Client: My minibinder covers a largely hydrophobic surface between helices of the WXG100 family type VII secretion target, along with a stretch of loop near that protein's N terminus.

The target sequence is: MSDHGMSHVSGIQAGRDVRIEQSTVTVGHSTATGAPVSTEYATAVAELRRAVSLLVGELRKNEEQYEDGAELVEAGERIEAELDRDEPRWSSIQRWLGFIAPGVHATAAVAADVEAIQGGVTTLLTALI

The starting binder, 73 residues in two helices, is: SMVQIMVNQVYVAINLVQYRAALRKINRDLEKLKTAGGKEADRLIADIISLNDDANSYAREIAKSQAKIKALQ

The two are predicted to dock like this:
């Protein structure tokens, strides 16, 4: 695992010098990468699609256990559809995720079912990240 | 809760996509800057600074979401 690889961003033009400091990002089991930035982006998009697909599947499976389960599933499906566009509208995705996040605060019944499911799904999502 | 973990894993993933997108744009702007002058160079420098601020914000959001996942496990 590596959280390094920060490039020192420097631009020199007509006697100008620009210094930029960037953080290195580490995600789950990820390592430092020598891959081109476009390859890293494509990999990140694929991982996002997988994470969303798993979340939506879980929402569908447990739809009746949430107060507004149909609305949570619909928001998740809108995120999936948006990710399939050539130019996803990221602000829309964040709004729909912002709706899902508080909506999954569960009743006692949902909490019990989540505990039973969590072992399998967490393993898959950990491997993804 | 498991669903809360999954939500935070999606937050990590979406902020990572945006982080990588910002880095792509910075790299493209740096290439353009090699041959730019005048107002174009000023615009490119301003864009790079703004994109770097965005990238740092995305990195902070990832760290926050990763911490929430760890706390929920």
């Amino acid at each position: 695992m590596s959280d390094h690889g920060m490039s020192h961003v420097s631009g020199i033009q007509a006697g100008r010098d620009v210094r930029i400091e960037q953080s290195t990002v580490t995600v789950g089991h990820s390592t430092a990468t020598g891959a081109p930035v476009s390859t890293e982006y494509a990999t990140a998009v694929a991982e996002l699609r997988r994470a969303v697909s798993l979340l939506v599947g879980e929402l569908r499976k447990n739809e009746e256990q949430y107060e507004d389960g149909a609305e949570l599933v619909e928001a998740g499906e809108r995120i999936e559809a948006e990710l399939d566009r050539d130019e996803p509208r990221w602000s829309s995705i964040q709004r729909w995720l912002g709706f899902i996040a508080p909506g999954v605060h569960a009743t006692a019944a949902v909490a019990a079912d989540v505990e039973a499911i969590q072992g399998g799904v967490t393993t898959l999502l950990t491997a993804l990240i | 809760s498991m669903v809360q973990i999954m939500v935070n894993q999606v937050y990590v993933a979406i902020n990572l996509v945006q982080y990588r997108a910002a880095l792509r744009k910075i790299n493209r702007d740096l290439e353009k800057l090699k041959t730019a002058g005048g107002k174009e160079a000023d615009r490119l420098i301003a864009d790079i600074i703004s994109l770097n601020d965005d990238a740092n914000s995305y990195a902070r959001e990832i760290a926050k979401s990763q911490a929430k996942i760890k706390a929920l496990q």

Consultant: Helix 1 lies along the target's helices, while helix 2 meets the loop. The structures and effects on binding discussed here are a prediction model's estimates, presumably reasonable but not measured.

Client: Round 1 makes V10I, A36L and N56M in the binder. V10 sits against target A51, V52, L55 and L97, A36 grazes Q13, and N56 hydrogen-bonds to the backbone of E21 and S23. What do you anticipate?

Consultant: A large predicted decline, with no reliable placement on the target. Isoleucine may crowd a snug site, and methionine cannot reproduce asparagine's hydrogen bonds.

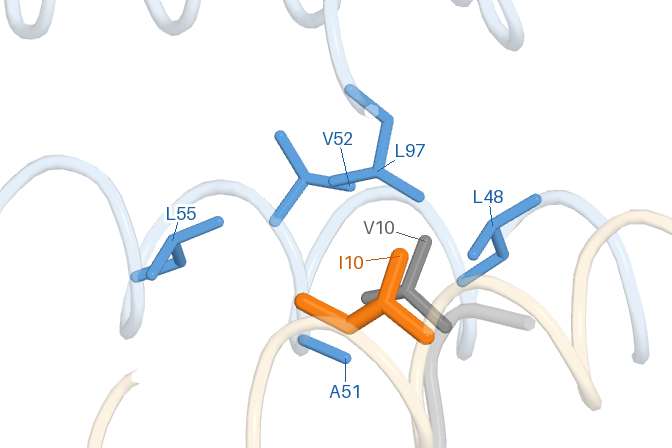
V10I among target L48, A51, V52, L55 and L97, with the old side chain gray, the new one orange and target residues blue. In every panel, a dashed line is a polar contact in that particular model; a bond that most other predictions lack is treated as absent in the text.

Client: Round 2 returns to the start for V17I and L30F. Binder V17 nestles among target Y41, A44, V45, L48 and W90, and L30 touches V9. What happens to the interaction?

Consultant: It is predicted to loosen. I17 keeps the same neighbors, but F30 has no stable partner and the binder shifts. Extra bulk at either position could be responsible.

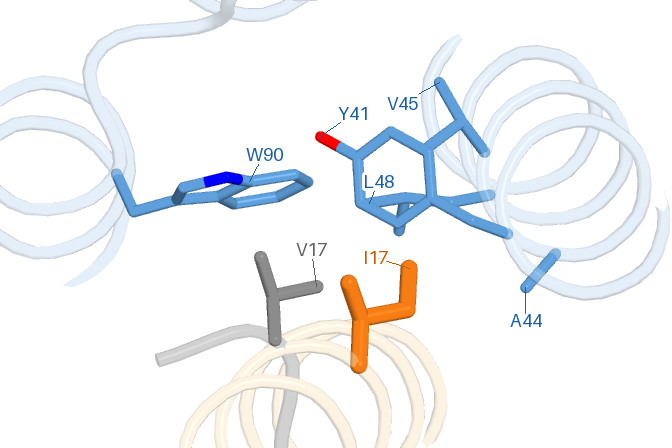
V17I beside target Y41, A44, V45, L48 and W90.

Client: Round 3 is V12I and D42E. Binder V12 brushes target V27, and D42 forms a salt bridge with R16. Gain, loss or neutral?

Consultant: Neutral in the prediction, so the start stays. Neither new residue holds a contact, and binder Y19 moves to target H29. The salt bridge seems dispensable, at least with that rearrangement.

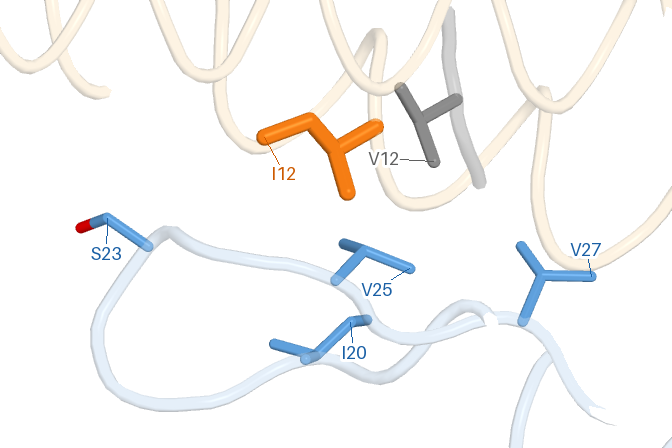
V12I with target I20, S23, V25 and V27.

Client: Round 4 brings Y11F and L33H. Binder Y11 rests on target L97, and L33 on Q13. Keep, cut or indifferent?

Consultant: Cut; predicted binding is far worse, and no convincing complex forms. Y11F removes only a hydroxyl, while L33H adds polarity. The contacts don't explain so large a drop.

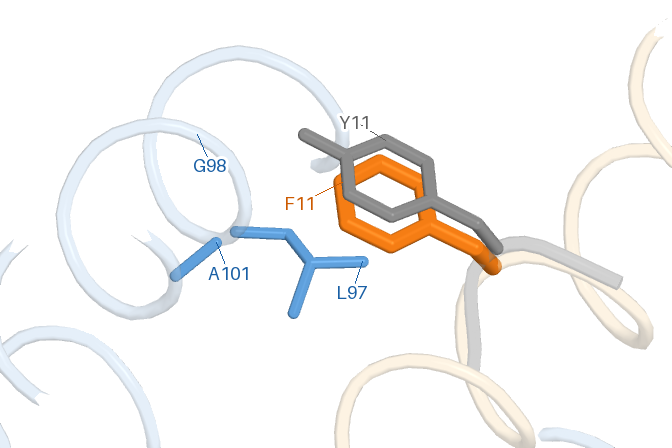
Y11F near target L97, G98 and A101.

Client: Round 5 combines I5T, R24F and D42R. Binder I5 has no regular partner, R24 lies against target V37 and Y41, and D42 pairs with R16. Would binding suffer?

Consultant: Yes, severely, by the prediction, and the binder's position becomes uncertain. Arginine at 42 may repel target R16, though the other mutations could contribute.

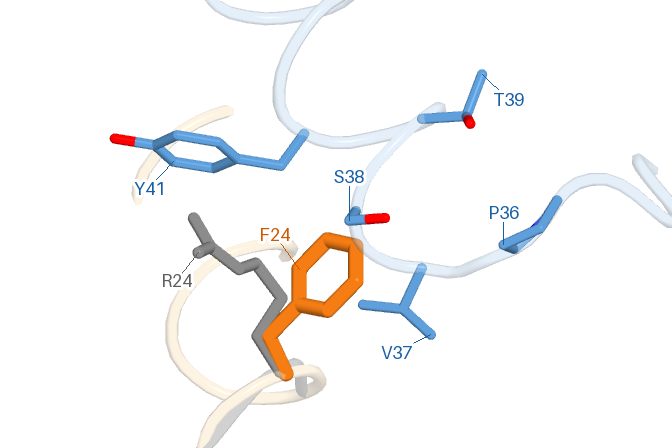
R24F, with the variant laid onto the earlier design's pose, near target P36, V37 and Y41.

Client: Round 6 is Q4L and I62W. Binder Q4 skims target V104 and H105, and I62 touches V25. What do you expect?

Consultant: A decline in computed binding. L4 settles against target V104 and H105, and W62 meets V27, but binder Y19 and N52 lose hydrogen bonds to the loop's backbone. The bulky tryptophan may displace that loop.

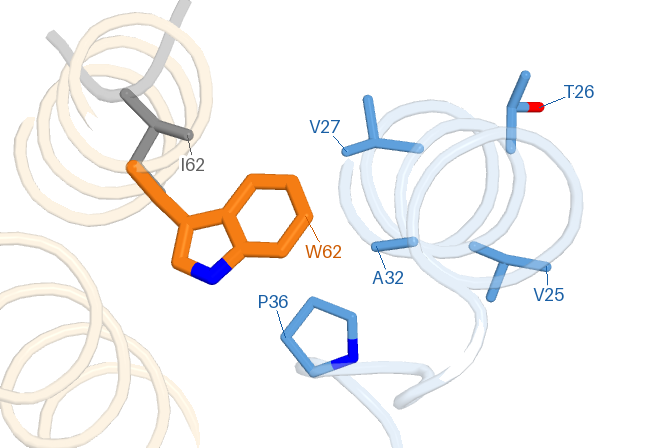
I62W with target V25, T26 and V27.

Client: Round 7 tries M2H, Q9V and N56Y. Binder M2 leans on target E58, Q9 has no consistent contact, and N56 bonds to the loop's backbone. How does the interaction respond?

Consultant: It loosens greatly in the model, leaving no trustworthy pose. Tyrosine may be too large to replace asparagine against the backbone, but that effect isn't isolated.

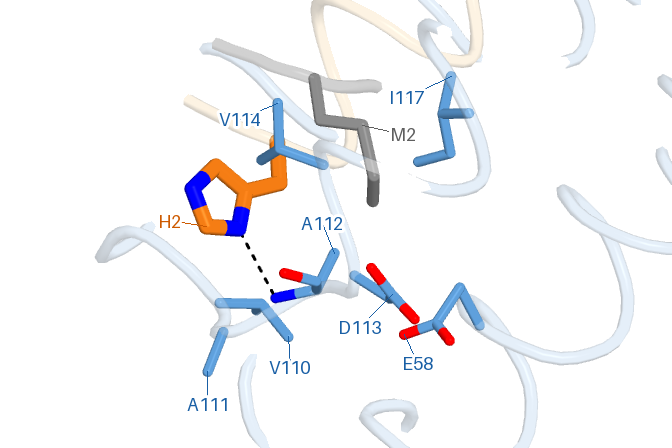
M2H with target E58, V110, D113 and V114.

Client: Round 8 is Y19M, L33Q and L72R. Binder Y19 touches target V25 and bonds to the S23 backbone, L33 meets Q13, and L72 lacks a steady partner. How do you label it?

Consultant: Neutral for predicted binding, so the start remains the best design so far. The binder shifts, putting M19 on target V110 and Q33 on L125. New contacts perhaps offset the lost ones.

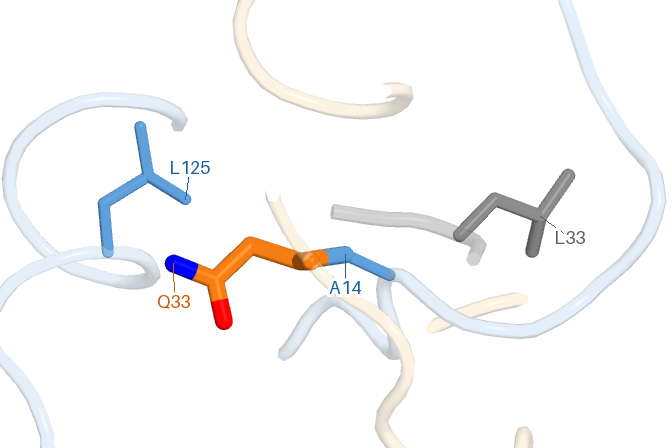
L33Q, with the old binder laid onto the new pose, near target A14 and L125.

Client: Round 9 makes Q4K, V7I and N52L. Binder Q4 grazes target V104 and H105, and V7 touches L55 and A101. Binder N52 rests on I20 and hydrogen-bonds to Q22 and the E21 backbone. Your call?

Consultant: Cut; modelled binding falls steeply. I7 adds target I100 and V104, and K4 brushes H105, but L52 loses hold of the loop. Leucine's side chain cannot hydrogen-bond, which plausibly outweighs the added packing.

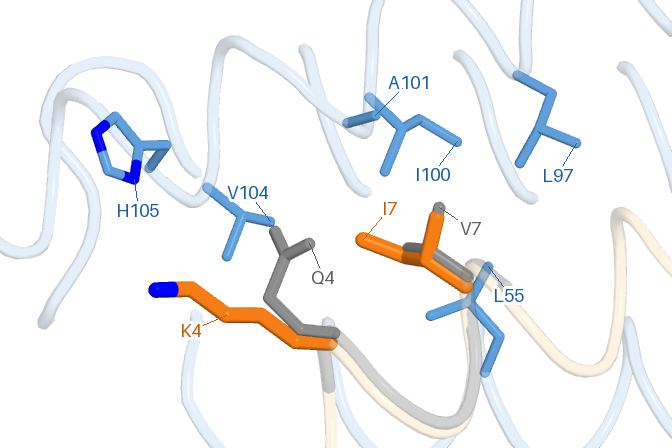
V7I and Q4K near target L55, I100, A101, V104 and H105.

Client: Round 10 is A21W, A41E and N56L. Binder A21 touches target Y41, A41 just reaches R16, and N56 bonds to the E21 and S23 backbone. Does binding suffer?

Consultant: Yes, it is predicted to. W21 stays on target Y41, but the binder shifts and neither E41 nor L56 holds a contact. Every variant replacing N56 has fared worse, suggesting its hydrogen bonds matter, though it never changes alone.

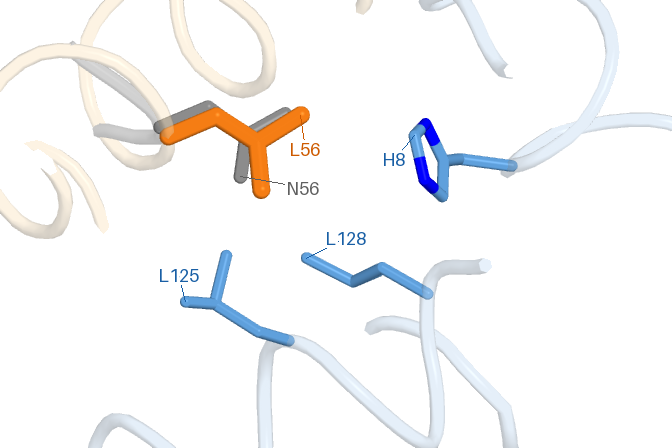
N56L, with the old binder laid onto the new pose, near target H8, L125 and L128.

Client: Round 11 pairs M2S with V7L. Binder M2 lies against target E58, and V7 against L55 and A101. What outcome do you anticipate?

Consultant: A large predicted improvement, making this the best design so far. S2 keeps touching target E58 and adds a hydrogen bond, L7 also reaches V104, and binder I14 picks up L97. Either the new bond or the fuller hydrophobic packing could help. Both mutations carry forward.

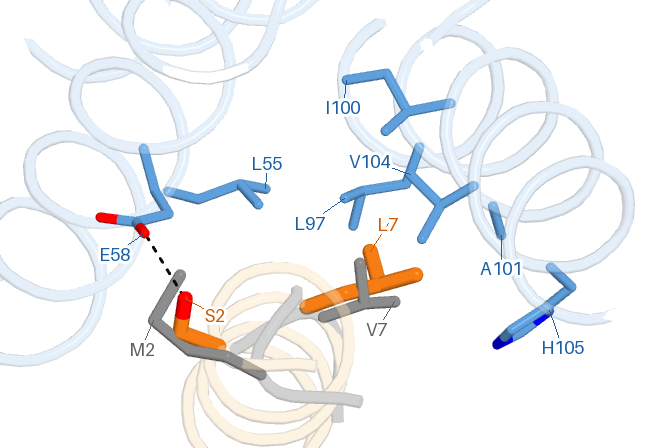
V7L and M2S beside target L55, E58, A101 and V104.

Client: Round 12 adds M6N, K34Y and A41Y to that design. Binder M6 spans target L54, L55 and E58, K34 has no stable contact, and A41 skims Q13 and R16. What does that do?

Consultant: The computed interaction loosens sharply, with no dependable pose. Short, polar asparagine is probably a poor cover for those leucines, though the tyrosines may also interfere.

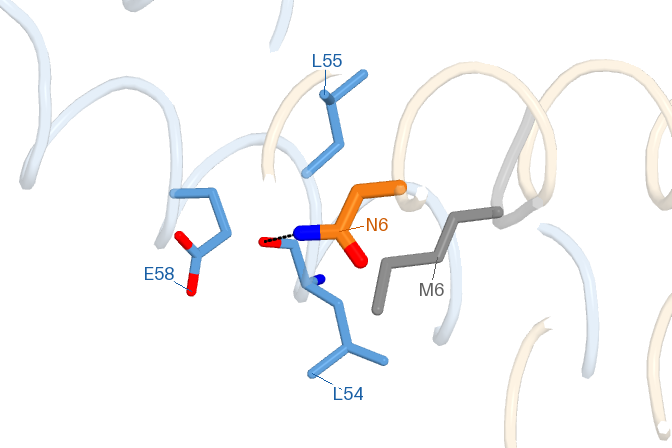
M6N with target L54, L55 and E58.

Client: Round 13 is Q4L, M6V and A13M. Binder Q4 now touches target A108, M6 covers L54, L55 and E58, and A13 faces L48. Gain, loss or neutral?

Consultant: A predicted loss. L4 adds target V104 and M13 adds E47, but neither V6 nor S2 packs against E58. Valine may be too short here, and it favors helices less than methionine does.

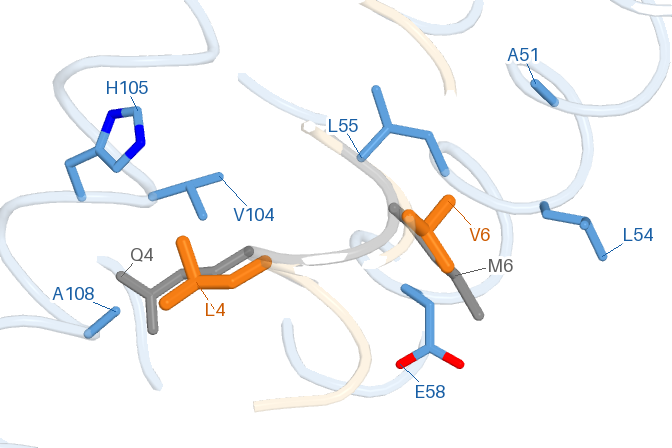
M6V and Q4L near target L54, L55, E58, V104 and A108.

Client: Round 14 tries Q4R, L7V and I14L. Binder Q4 meets target A108, L7 touches L55, A101 and V104, and I14 sits among L48, W90, I93, Q94 and L97. Keep, cut or indifferent?

Consultant: Keep; predicted binding improves, and this becomes the best design so far. R4 lies on target H105, V7 retains leucine's partners, and L14 keeps L48, I93 and Q94. Binder Q18 gains target W90 and Q66 bonds to the T26 backbone, while S2 leaves E58. Leucine at 14 may seat the helix better, though the credit can't be divided. Apparently neither L7 nor the S2 hydrogen bond is essential.

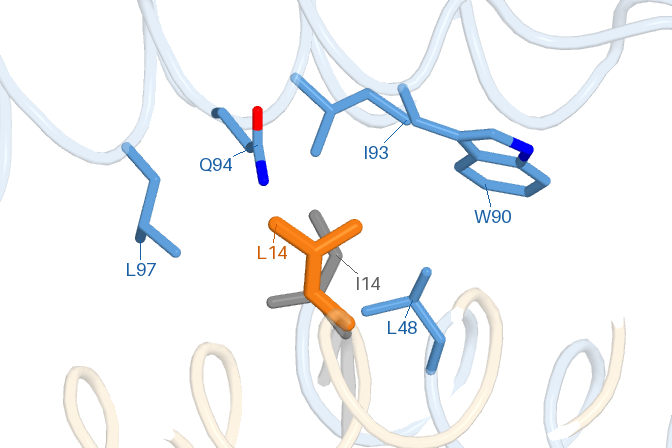
I14L among target L48, W90, I93, Q94 and L97.

Client: Round 15 makes A13F, L16F and G38Q. Binder A13 faces target L48, L16 touches V27 and A44, and G38, in the connecting loop, has no regular partner. Would binding suffer?

Consultant: Yes, heavily, in the prediction. F13 contacts target E47, L48 and A51, F16 keeps only A44, and Q38 grazes S23. The two rings may push helix 1 out of place, since binder V7 loses target V104 and V17 loses Y41.

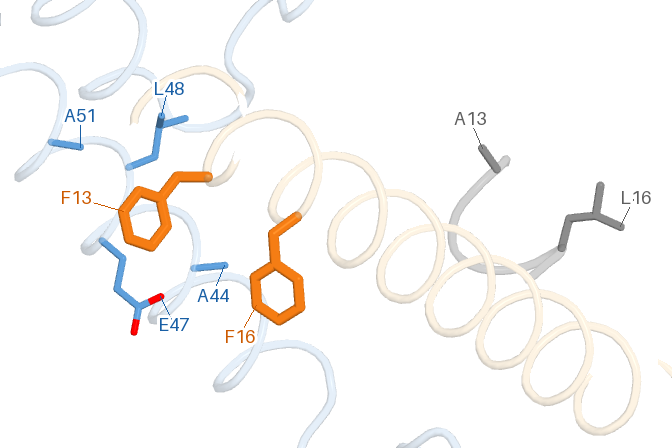
A13F and L16F, with the old binder laid onto the new pose, near target A44, E47, L48 and A51.

Client: Round 16 is Y11M, L33R and I48Y. Binder Y11 rests on target L97 and A101, L33 now lacks a steady contact, and I48 touches I20. Your expectation?

Consultant: A large computed decline, with the binder docked differently. M11 adds target V110 and V114, R33 finds no lasting partner, and Y48 meets V27 instead of I20. Tyrosine may not fit isoleucine's place on the loop, and losing the ring at 11 could also matter.

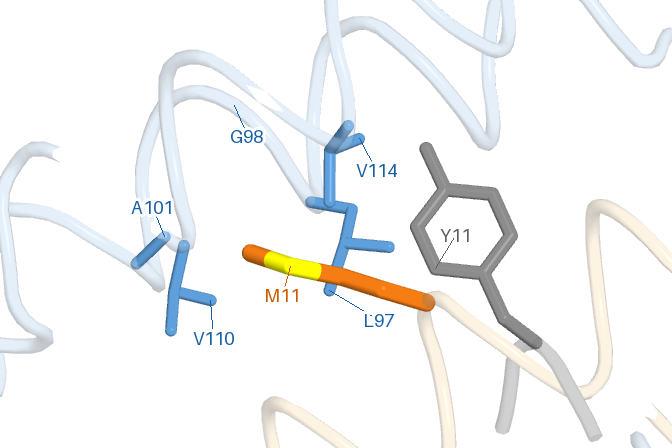
Y11M with target L97, A101, V110 and V114.

Client: Round 17 pairs Y11V with D42N. Binder Y11 covers target L97 and A101, and D42 bridges to R16. What happens to the interaction?

Consultant: It is expected to loosen. V11 keeps only target L97, N42 loses the salt bridge, and binder Y19 leaves S23 and V25. Since losing that bridge is tolerated in round 3, removing the tyrosine seems the likelier cause.

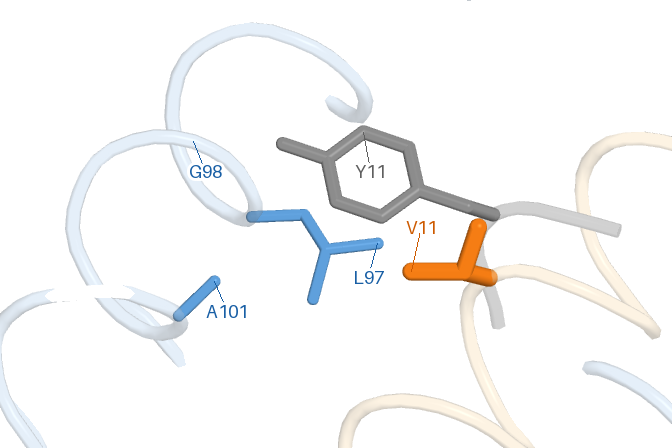
Y11V beside target L97, G98 and A101.

Client: Round 18 is R4Q, L16K and R20Y. Binder R4 touches target H105, L16 meets V27 and A44, and R20 lies along E40 and Y41, forming a salt bridge with E40. Gain, loss or neutral?

Consultant: A predicted gain, so all three are kept. Q4 hydrogen-bonds to target H105, K16 forms a salt bridge with E47, and Y20 packs against E40 and Y41. The binder shifts, bringing its L14 onto W90 and L23 onto V37 while shedding contacts with S23, V25 and T26. The new charge pair and aromatic packing may together outweigh those losses and the old bridge.

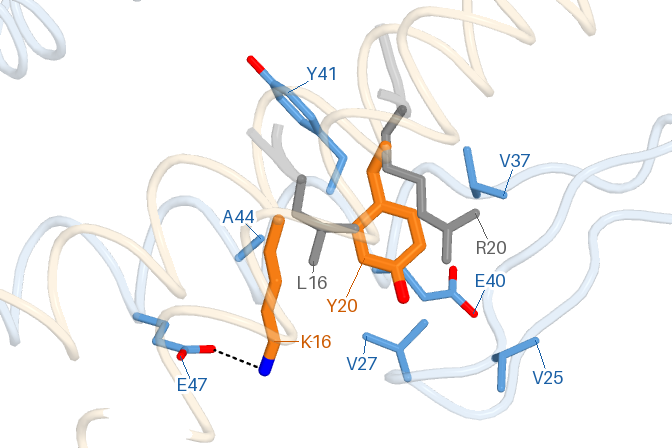
R20Y and L16K near target V37, E40, Y41, A44 and E47.

Client: Which design is best overall?

Consultant: The one from round 18, predicted to bind far better than the start, with a confidently modelled interface. Its net mutations are M2S, I14L, L16K and R20Y.

Its sequence is: SSVQIMVNQVYVALNKVQYYAALRKINRDLEKLKTAGGKEADRLIADIISLNDDANSYAREIAKSQAKIKALQ

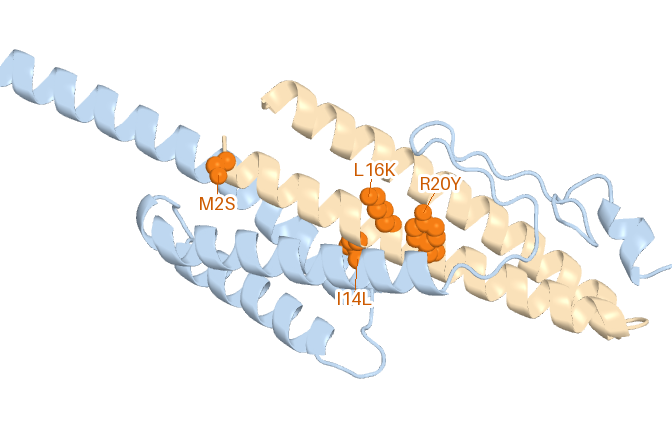
The whole final complex, with the target pale blue, the binder pale orange and side chains that differ from the start as orange spheres.

Client: What does this target want from a binder?

Consultant: The predictions favor a stripe of modestly sized hydrophobic side chains on helix 1. Binder V3, M6, V7, V10, L14 and V17 cover the surface around target L48, L55, W90, L97 and V104, with alanines at 13 and 21 and tyrosine at 11. Along the edges, they favor binder Q4 hydrogen-bonding to target H105, K16 pairing with E47, and the Y20 ring beside Y41. On helix 2, binder I48 and I49 meet target I20 and I12, while polar N52 bonds to Q22.

They disfavor variants that enlarge binder positions 10, 13, 17 or 21, shorten M6, replace Y11, or put hydrophobic side chains at N52 or N56. Those mutations all come with others, so each warning is an inference. Added local packing seems a poor trade when it unseats the rest of the binder.